The target is a phage head-tail adaptor protein from Moraxellaceae, possibly just one domain of it.

Target sequence: MARLSRNQLKTPIEILRSIATTNDYGEPVDGEPSVVSTVFCEWLPISANAAITGKVQGVNITAKLYVDIETDIQSTDKIRLIETNQTYTVASVMPVPADKKIMVLCEQK

The starting design is a 69-residue minibinder: SDEILFERANRIFNRAKEYQREGKSADAIPLYIFATFRYLQLILDGSPNAAEIRRNLAEIRRHLKELLQ

Predicted structure:
Amino acid sequence: MARLSRNQLKTPIEILRSIATTNDYGEPVDGEPSVVSTVFCEWLPISANAAITGKVQGVNITAKLYVDIETDIQSTDKIRLIETNQTYTVASVMPVPADKKIMVLCEQK
Amino acid sequence: SDEILFERANRIFNRAKEYQREGKSADAIPLYIFATFRYLQLILDGSPNAAEIRRNLAEIRRHLKELLQ
Repeated sequence: MARLSRNQLKTPIEILRSIATTNDYGEPVDGEPSVVSTVFCEWLPISANAAITGKVQGVNITAKLYVDIETDIQSTDKIRLIETNQTYTVASVMPVPADKKIMVLCEQK
Repeated sequence: SDEILFERANRIFNRAKEYQREGKSADAIPLYIFATFRYLQLILDGSPNAAEIRRNLAEIRRHLKELLQ
């Protein structure tokens, strides 16, 4: 049961996932990303602490969001913000079971 | 600014139309509803794009009627 209600729908995003395919030489390559799901998320300003933590780990965190705990999202996925058509790479997926949410940190390509 | 918010609402509207064309009603309907609220807020705020917004809202109403049958 999702903790976020539809009455709190704030920001529509698409979750994108690549499935490995085989090129003409039989080598595995990532296929074209496809939309796994469209969900509404709580899109939040990135804090200075999150930006600093990301830079220490060699990533440039530019977005933070929460989705429902049941959301099918993986650290290898991308996020597309429908309103801007901008794509972000997922850098961190951190469940927060007490709040029934998943915190997702992203970097922009 | 009004133009930025109008462009963003248009992107949601256009994505909903893409989903409807692909037969993905479950994805299209919530995006049409979201775009409707964004467009209504723009009208309430006195958007200079109000005429085009009203045309887009009429189109959304027709699409939703079809999808919710």

The target's site combines strand residues, including P12, E14, T38 and F40, with loop residues, including L9, I82, E83 and T84. The binder faces it with two helices: R8, R11, I12, R15 and Y19 come from the first, and P30, L31, F34 and R38 from the second.

All structures and binding outcomes here are computed, not measured. Each candidate is made from, and compared with, the best design so far, called the baseline. Substitutions always refer to the binder.

The first candidate carries R11->Y, P30->F and F34->Y. One would expect it to bind far more weakly than the starting design, which remains the baseline. Originally, R11 hydrogen-bonds to the backbone of target E83, P30 rests on target F40, and F34 lies against target P12, F40 and E83. The variant cannot be placed reliably on the target. Extra bulk or a poorly accommodated hydroxyl could be responsible, but the three substitutions cannot be separated.

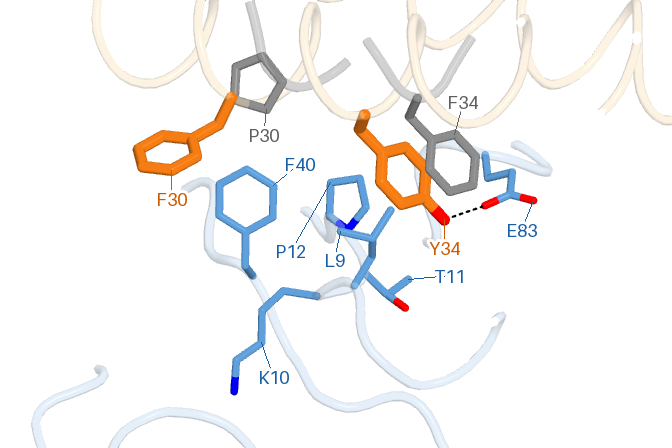
F34->Y and P30->F near target P12, F40 and E83, with old side chains gray, new ones orange and target residues blue. Only one of the repeated predictions is pictured each time, with dashes for its possible hydrogen bonds; some don't hold up in repeat predictions, and the text doesn't count them.

The pair R21->Q and S25->A is expected to raise affinity, and both are carried forward. Neither position holds a lasting contact with the target before or after, and binder R15 even loses its hydrogen bond to target N85. The contacts do not explain the gain, though alanine's preference for helices might help the fold.

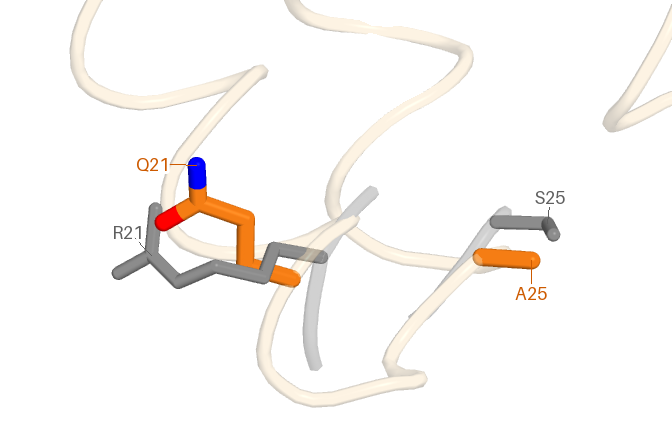
R21->Q and S25->A, with no target residue close enough to draw.

In the model, N10->T with I12->V appears to boost binding, and both join the baseline. Binder position 10 stays out of the interface. At position 12, isoleucine touches target P12, I82 and E83, whereas valine, one carbon shorter, keeps I82 and E83. The smaller side chain may let the helix seat more comfortably, although its effect is not isolated.

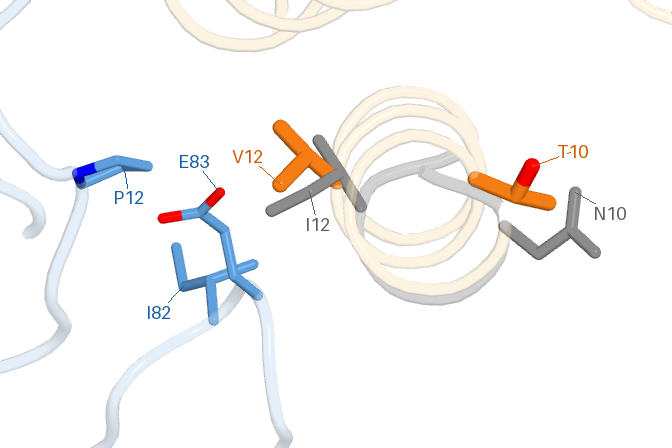
I12->V and N10->T, with target P12, I82 and E83.

Predicted affinity following E3->R, D27->T and L44->A turns out higher, so this candidate becomes the baseline. Binder positions 3 and 44 make no stable target contact in either form. D27 only grazes target T38, while T27 settles against it, plausibly because an uncharged side chain is easier to shield from water than a carboxylate. Binder R8 also gains a salt bridge to target E83, and binder L31 reaches target F40. The credit belongs to the set.

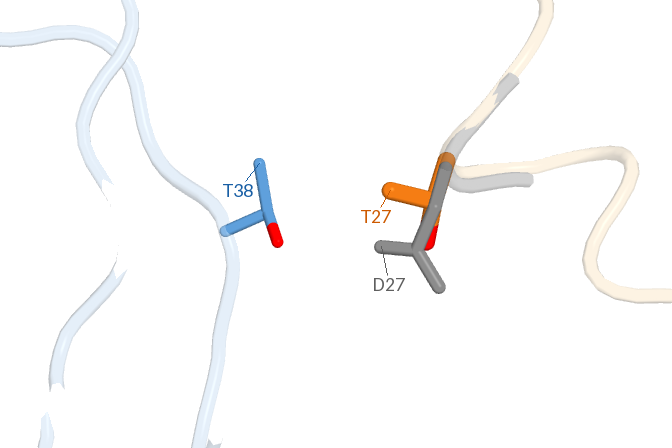
D27->T beside target T38.

One would expect the variant with T27->R and A44->F to bind about as tightly as the baseline, and it is not adopted. R27 keeps the contact with target T38 and adds hydrogen bonds to the backbone of target V35 and V36, while F44 makes no lasting contact. Binder L31 trades target F40 for T38, and the salt bridge from binder R8 disappears. Gains and losses may cancel: new hydrogen bonds need not mean a better design.

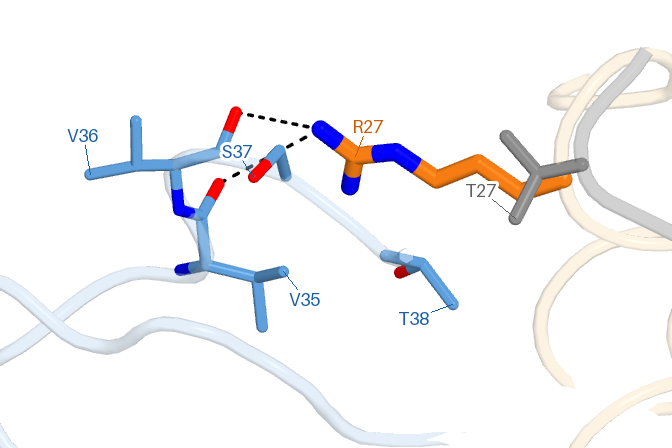
T27->R alongside target V35, V36, S37 and T38.

Together, I4->M, L40->K and Q41->E are expected to leave affinity essentially intact, so the baseline stands. Binder positions 4 and 40 do not engage the target, and E41 gives up only the faint contact of Q41 with target R6. An acid near an arginine looks promising, yet no salt bridge forms.

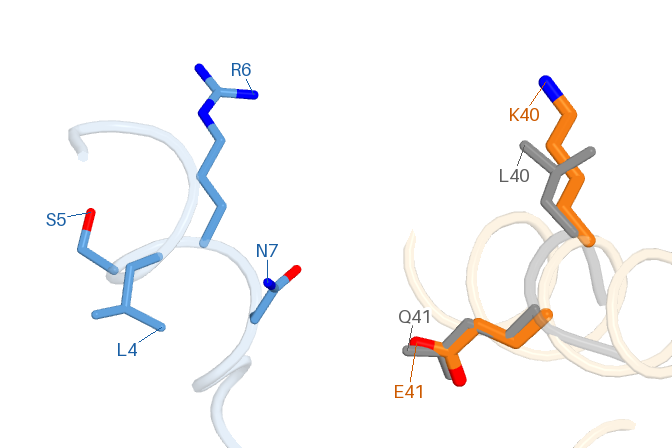
Q41->E and L40->K near target L4, S5, R6 and N7.

The combination of R8->K, T27->Y and R38->A appears to compromise predicted binding severely and is set aside. In the baseline, binder R8 and R38 both form salt bridges to target E83, and T27 meets target T38. The variant has no dependable bound arrangement. Alanine removes a charge, and lysine offers shorter reach and fewer hydrogen bonds than arginine. Weaker pairing with E83 is therefore a reasonable inference, though the bulky tyrosine may contribute.

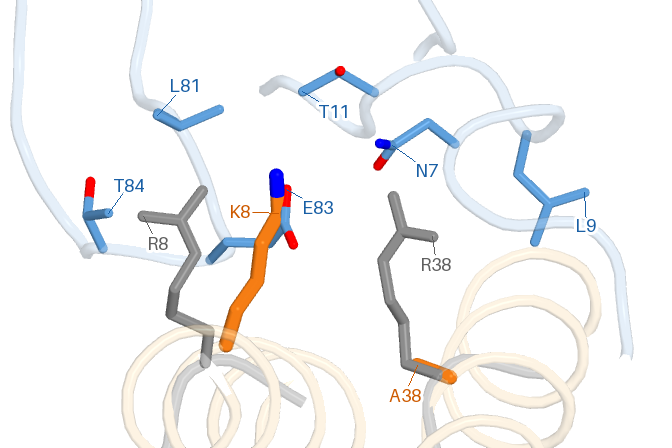
R8->K and R38->A laid onto the baseline's pose, near target L9, E83 and T84.

Computed affinity following I4->M, I33->R and F37->K turns out about the same, and none is kept. Binder positions 4 and 33 have no persistent partner on the target. F37 lies against target L9, and lysine loses that contact at little apparent cost, which suggests it is peripheral.

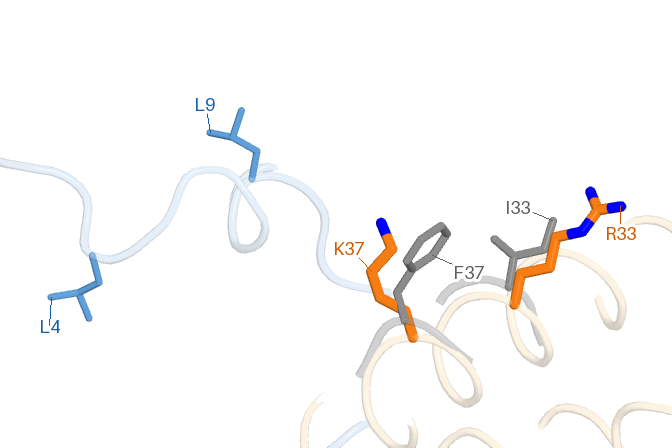
F37->K and I33->R, with target L4 and L9.

One would expect the candidate combining I4->M, F37->K and L40->K to bind about as well as the baseline, which is retained. The contact with target L9 again vanishes, M4 and K40 find no partners, and binder Y19 now leans against target T38. The ring at position 37 again looks dispensable.

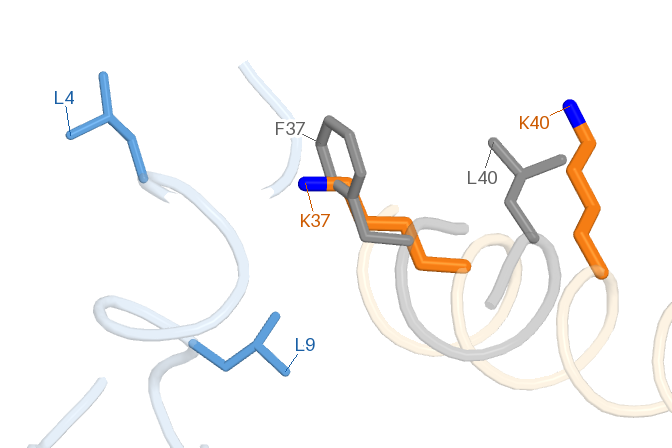
F37->K and L40->K, with target L4 and L9.

I33->R with L40->K is expected to make little difference to affinity, and the baseline stays. Neither binder position engages the target, whether hydrophobic or charged, which probably explains why such a big chemical change is tolerated.

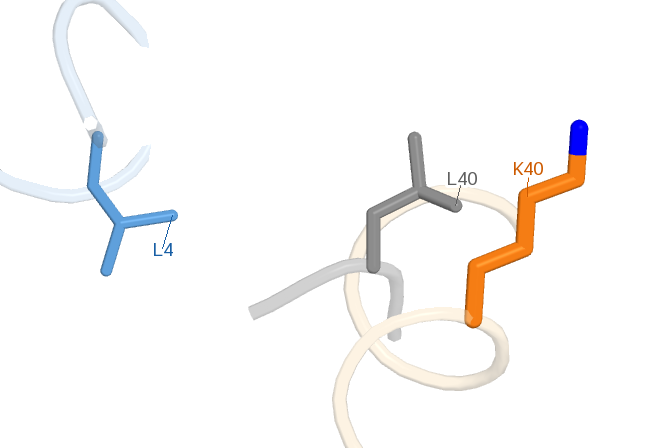
L40->K near target L4.

In the prediction, P30->A with L31->F appears to weaken binding greatly, and the pair is dropped. A30 still touches target F40. F31 keeps leucine's contacts with target P12, F40 and I82 and adds T38, while binder R8 loses its salt bridge and touches target T84. The contacts alone hardly explain so large a fall. The bigger ring may disturb the fit, or proline may be needed to shape the early part of the second helix.

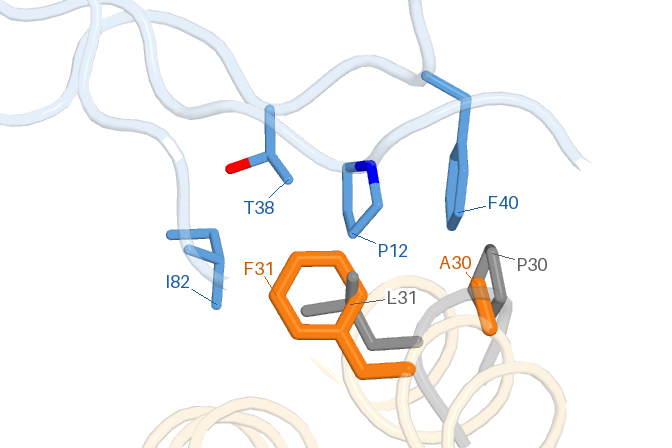
L31->F and P30->A among target P12, T38, F40 and I82.

Predicted affinity after R11->F and F34->L turns out far lower, leaving the baseline in place. F11 lies along target E83, T84 and N85 but cannot donate arginine's hydrogen bond to the E83 backbone. Baseline F34 spans target L9, P12, F40 and E83, whereas leucine reaches only P12. Binder V12 also loses target I82, binder L31 loses target F40, and the R8 salt bridge breaks. Keeping a side chain hydrophobic does not guarantee that it fills the same space.

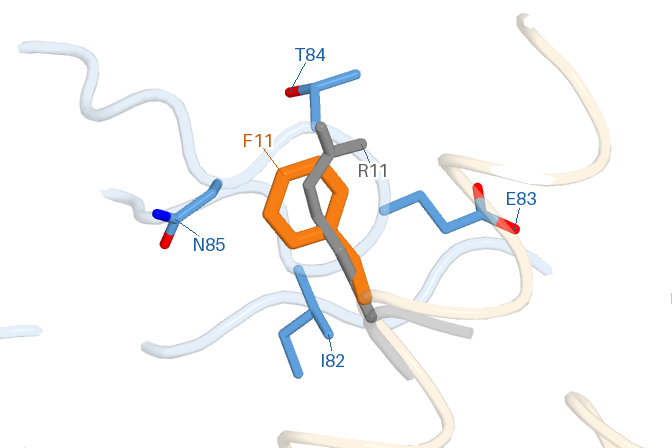
R11->F beside target I82, E83, T84 and N85.

One would expect the P30->E, F37->V and L40->M variant to bind more weakly, and it is not kept. E30 still meets target F40, V37 scarcely reaches target L9, and M40 has no partner. The R8 salt bridge and the contact between binder L31 and target F40 are lost. Since binder positions 37 and 40 tolerate lysine, suspicion falls on P30->E, which replaces a rigid, nonpolar residue with a flexible acid beside an aromatic ring.

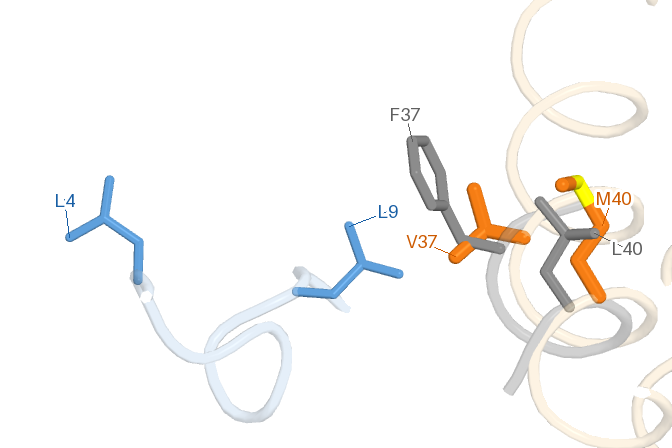
F37->V and L40->M near target L4 and L9.

R8->M with R15->N is expected to lower affinity sharply, so the baseline holds. Binder R8 pairs with target E83, and binder R15 pairs with target E14 while resting on I82, despite the like charge of target R80 nearby. The variant finds no convincing placement. Both replacements are neutral, so the lost salt bridges are a likely cause, with their shares unknown.

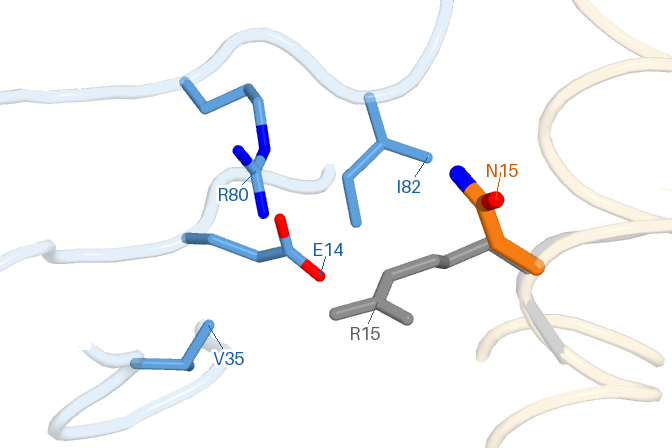
R15->N laid onto the baseline's pose, with target E14, V35, R80 and I82.

In the model, Y19->F with P30->E appears to compromise binding heavily, and neither is retained. Y19 hydrogen-bonds to target E14 and T38, but without the hydroxyl, F19 only brushes them. E30 stays on target F40, while binder L31 again loses it. The drop exceeds that of the earlier P30->E candidate, suggesting that the hydroxyl matters, although the accompanying substitutions differ.

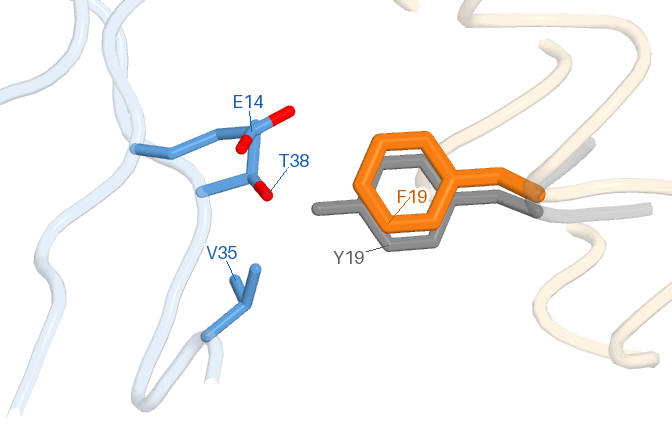
Y19->F with target E14, V35 and T38.

Computed affinity following R11->Y, F34->H and Q41->W turns out much lower, and the baseline is unchanged. No trustworthy complex emerges. The substitutions remove the arginine that bonds to the backbone of target E83, put a smaller, more polar ring where F34 covers target P12 and F40, and add bulk near target R6. Positions 11 and 34 again change together, so neither can be blamed alone.

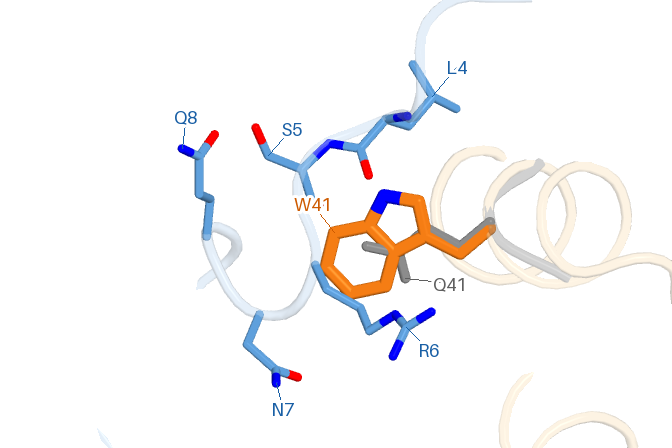
Q41->W laid onto the baseline's pose, near target L4, R6 and N7.

One would expect the P30->R and F34->I variant to bind far less tightly, and it is set aside. Both new residues touch target F40, but I34 misses the phenylalanine's other partners, target L9, P12 and E83. Binder R11 no longer lies against target E83, and binder V12 loses target I82. With arginine retained at position 11, this points toward positions 30 and 34 being sensitive in their own right, singly or together.

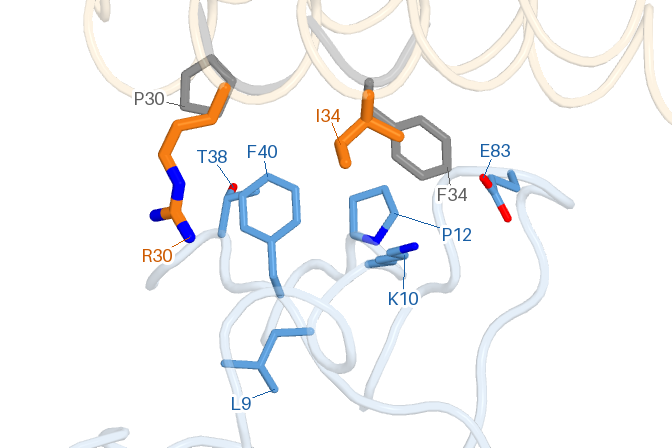
F34->I and P30->R among target L9, P12, F40 and E83.

L31->E with Q41->T is expected to reduce affinity drastically and is not adopted. L31 sits among target P12, F40 and I82, while Q41 only skims target R6. The variant cannot be positioned with any certainty. Position 41 tolerates glutamate in an earlier candidate, so the likelier cause is the charge at position 31, on a nonpolar patch that offers little to replace its water.

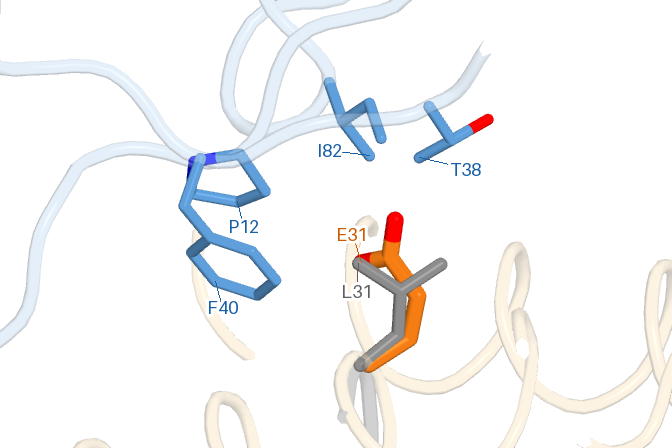
L31->E laid onto the baseline's pose, with target P12, T38, F40 and I82.

The best design overall is the fourth candidate, which carries E3->R, N10->T, I12->V, R21->Q, S25->A, D27->T and L44->A. It is predicted to bind far better than the starting design, with a confidently modelled interface.

Final sequence: SDRILFERATRVFNRAKEYQQEGKAATAIPLYIFATFRYLQLIADGSPNAAEIRRNLAEIRRHLKELLQ

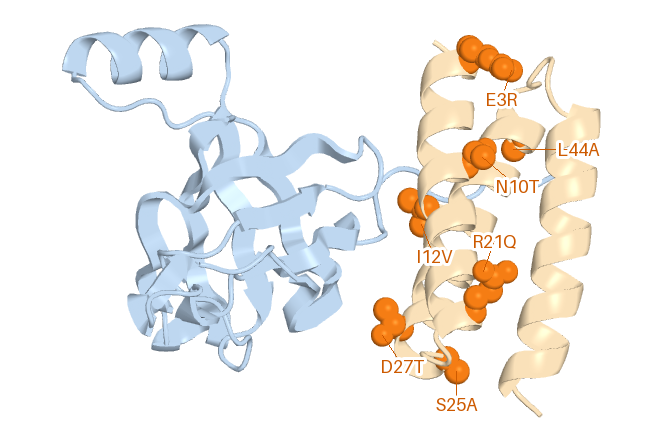
The final complex, with the target pale blue, the binder pale orange and side chains that differ from the start as orange spheres.

For this target, the predictions favor a closely fitted nonpolar center flanked by polar contacts. Binder P30, L31 and F34 cover the target's P12, F40 and I82 patch, with a compact valine at position 12 alongside. Around them, the favored designs keep arginines at binder positions 8 and 38 for target E83, at 11 for the E83 backbone, and at 15 for target E14. They also keep tyrosine at 19 to hydrogen-bond with target E14 and T38. Threonine at binder position 27 suits target T38, though arginine is tolerated there, and binder positions 4, 33, 37, 40 and 44 look permissive.

The predictions disfavor replacing the proline at 30, putting charge or extra bulk at 31, exchanging the phenylalanine at 34, and giving up the interface arginines or the tyrosine hydroxyl. Because every candidate combines substitutions, these preferences are inferences from groups of changes.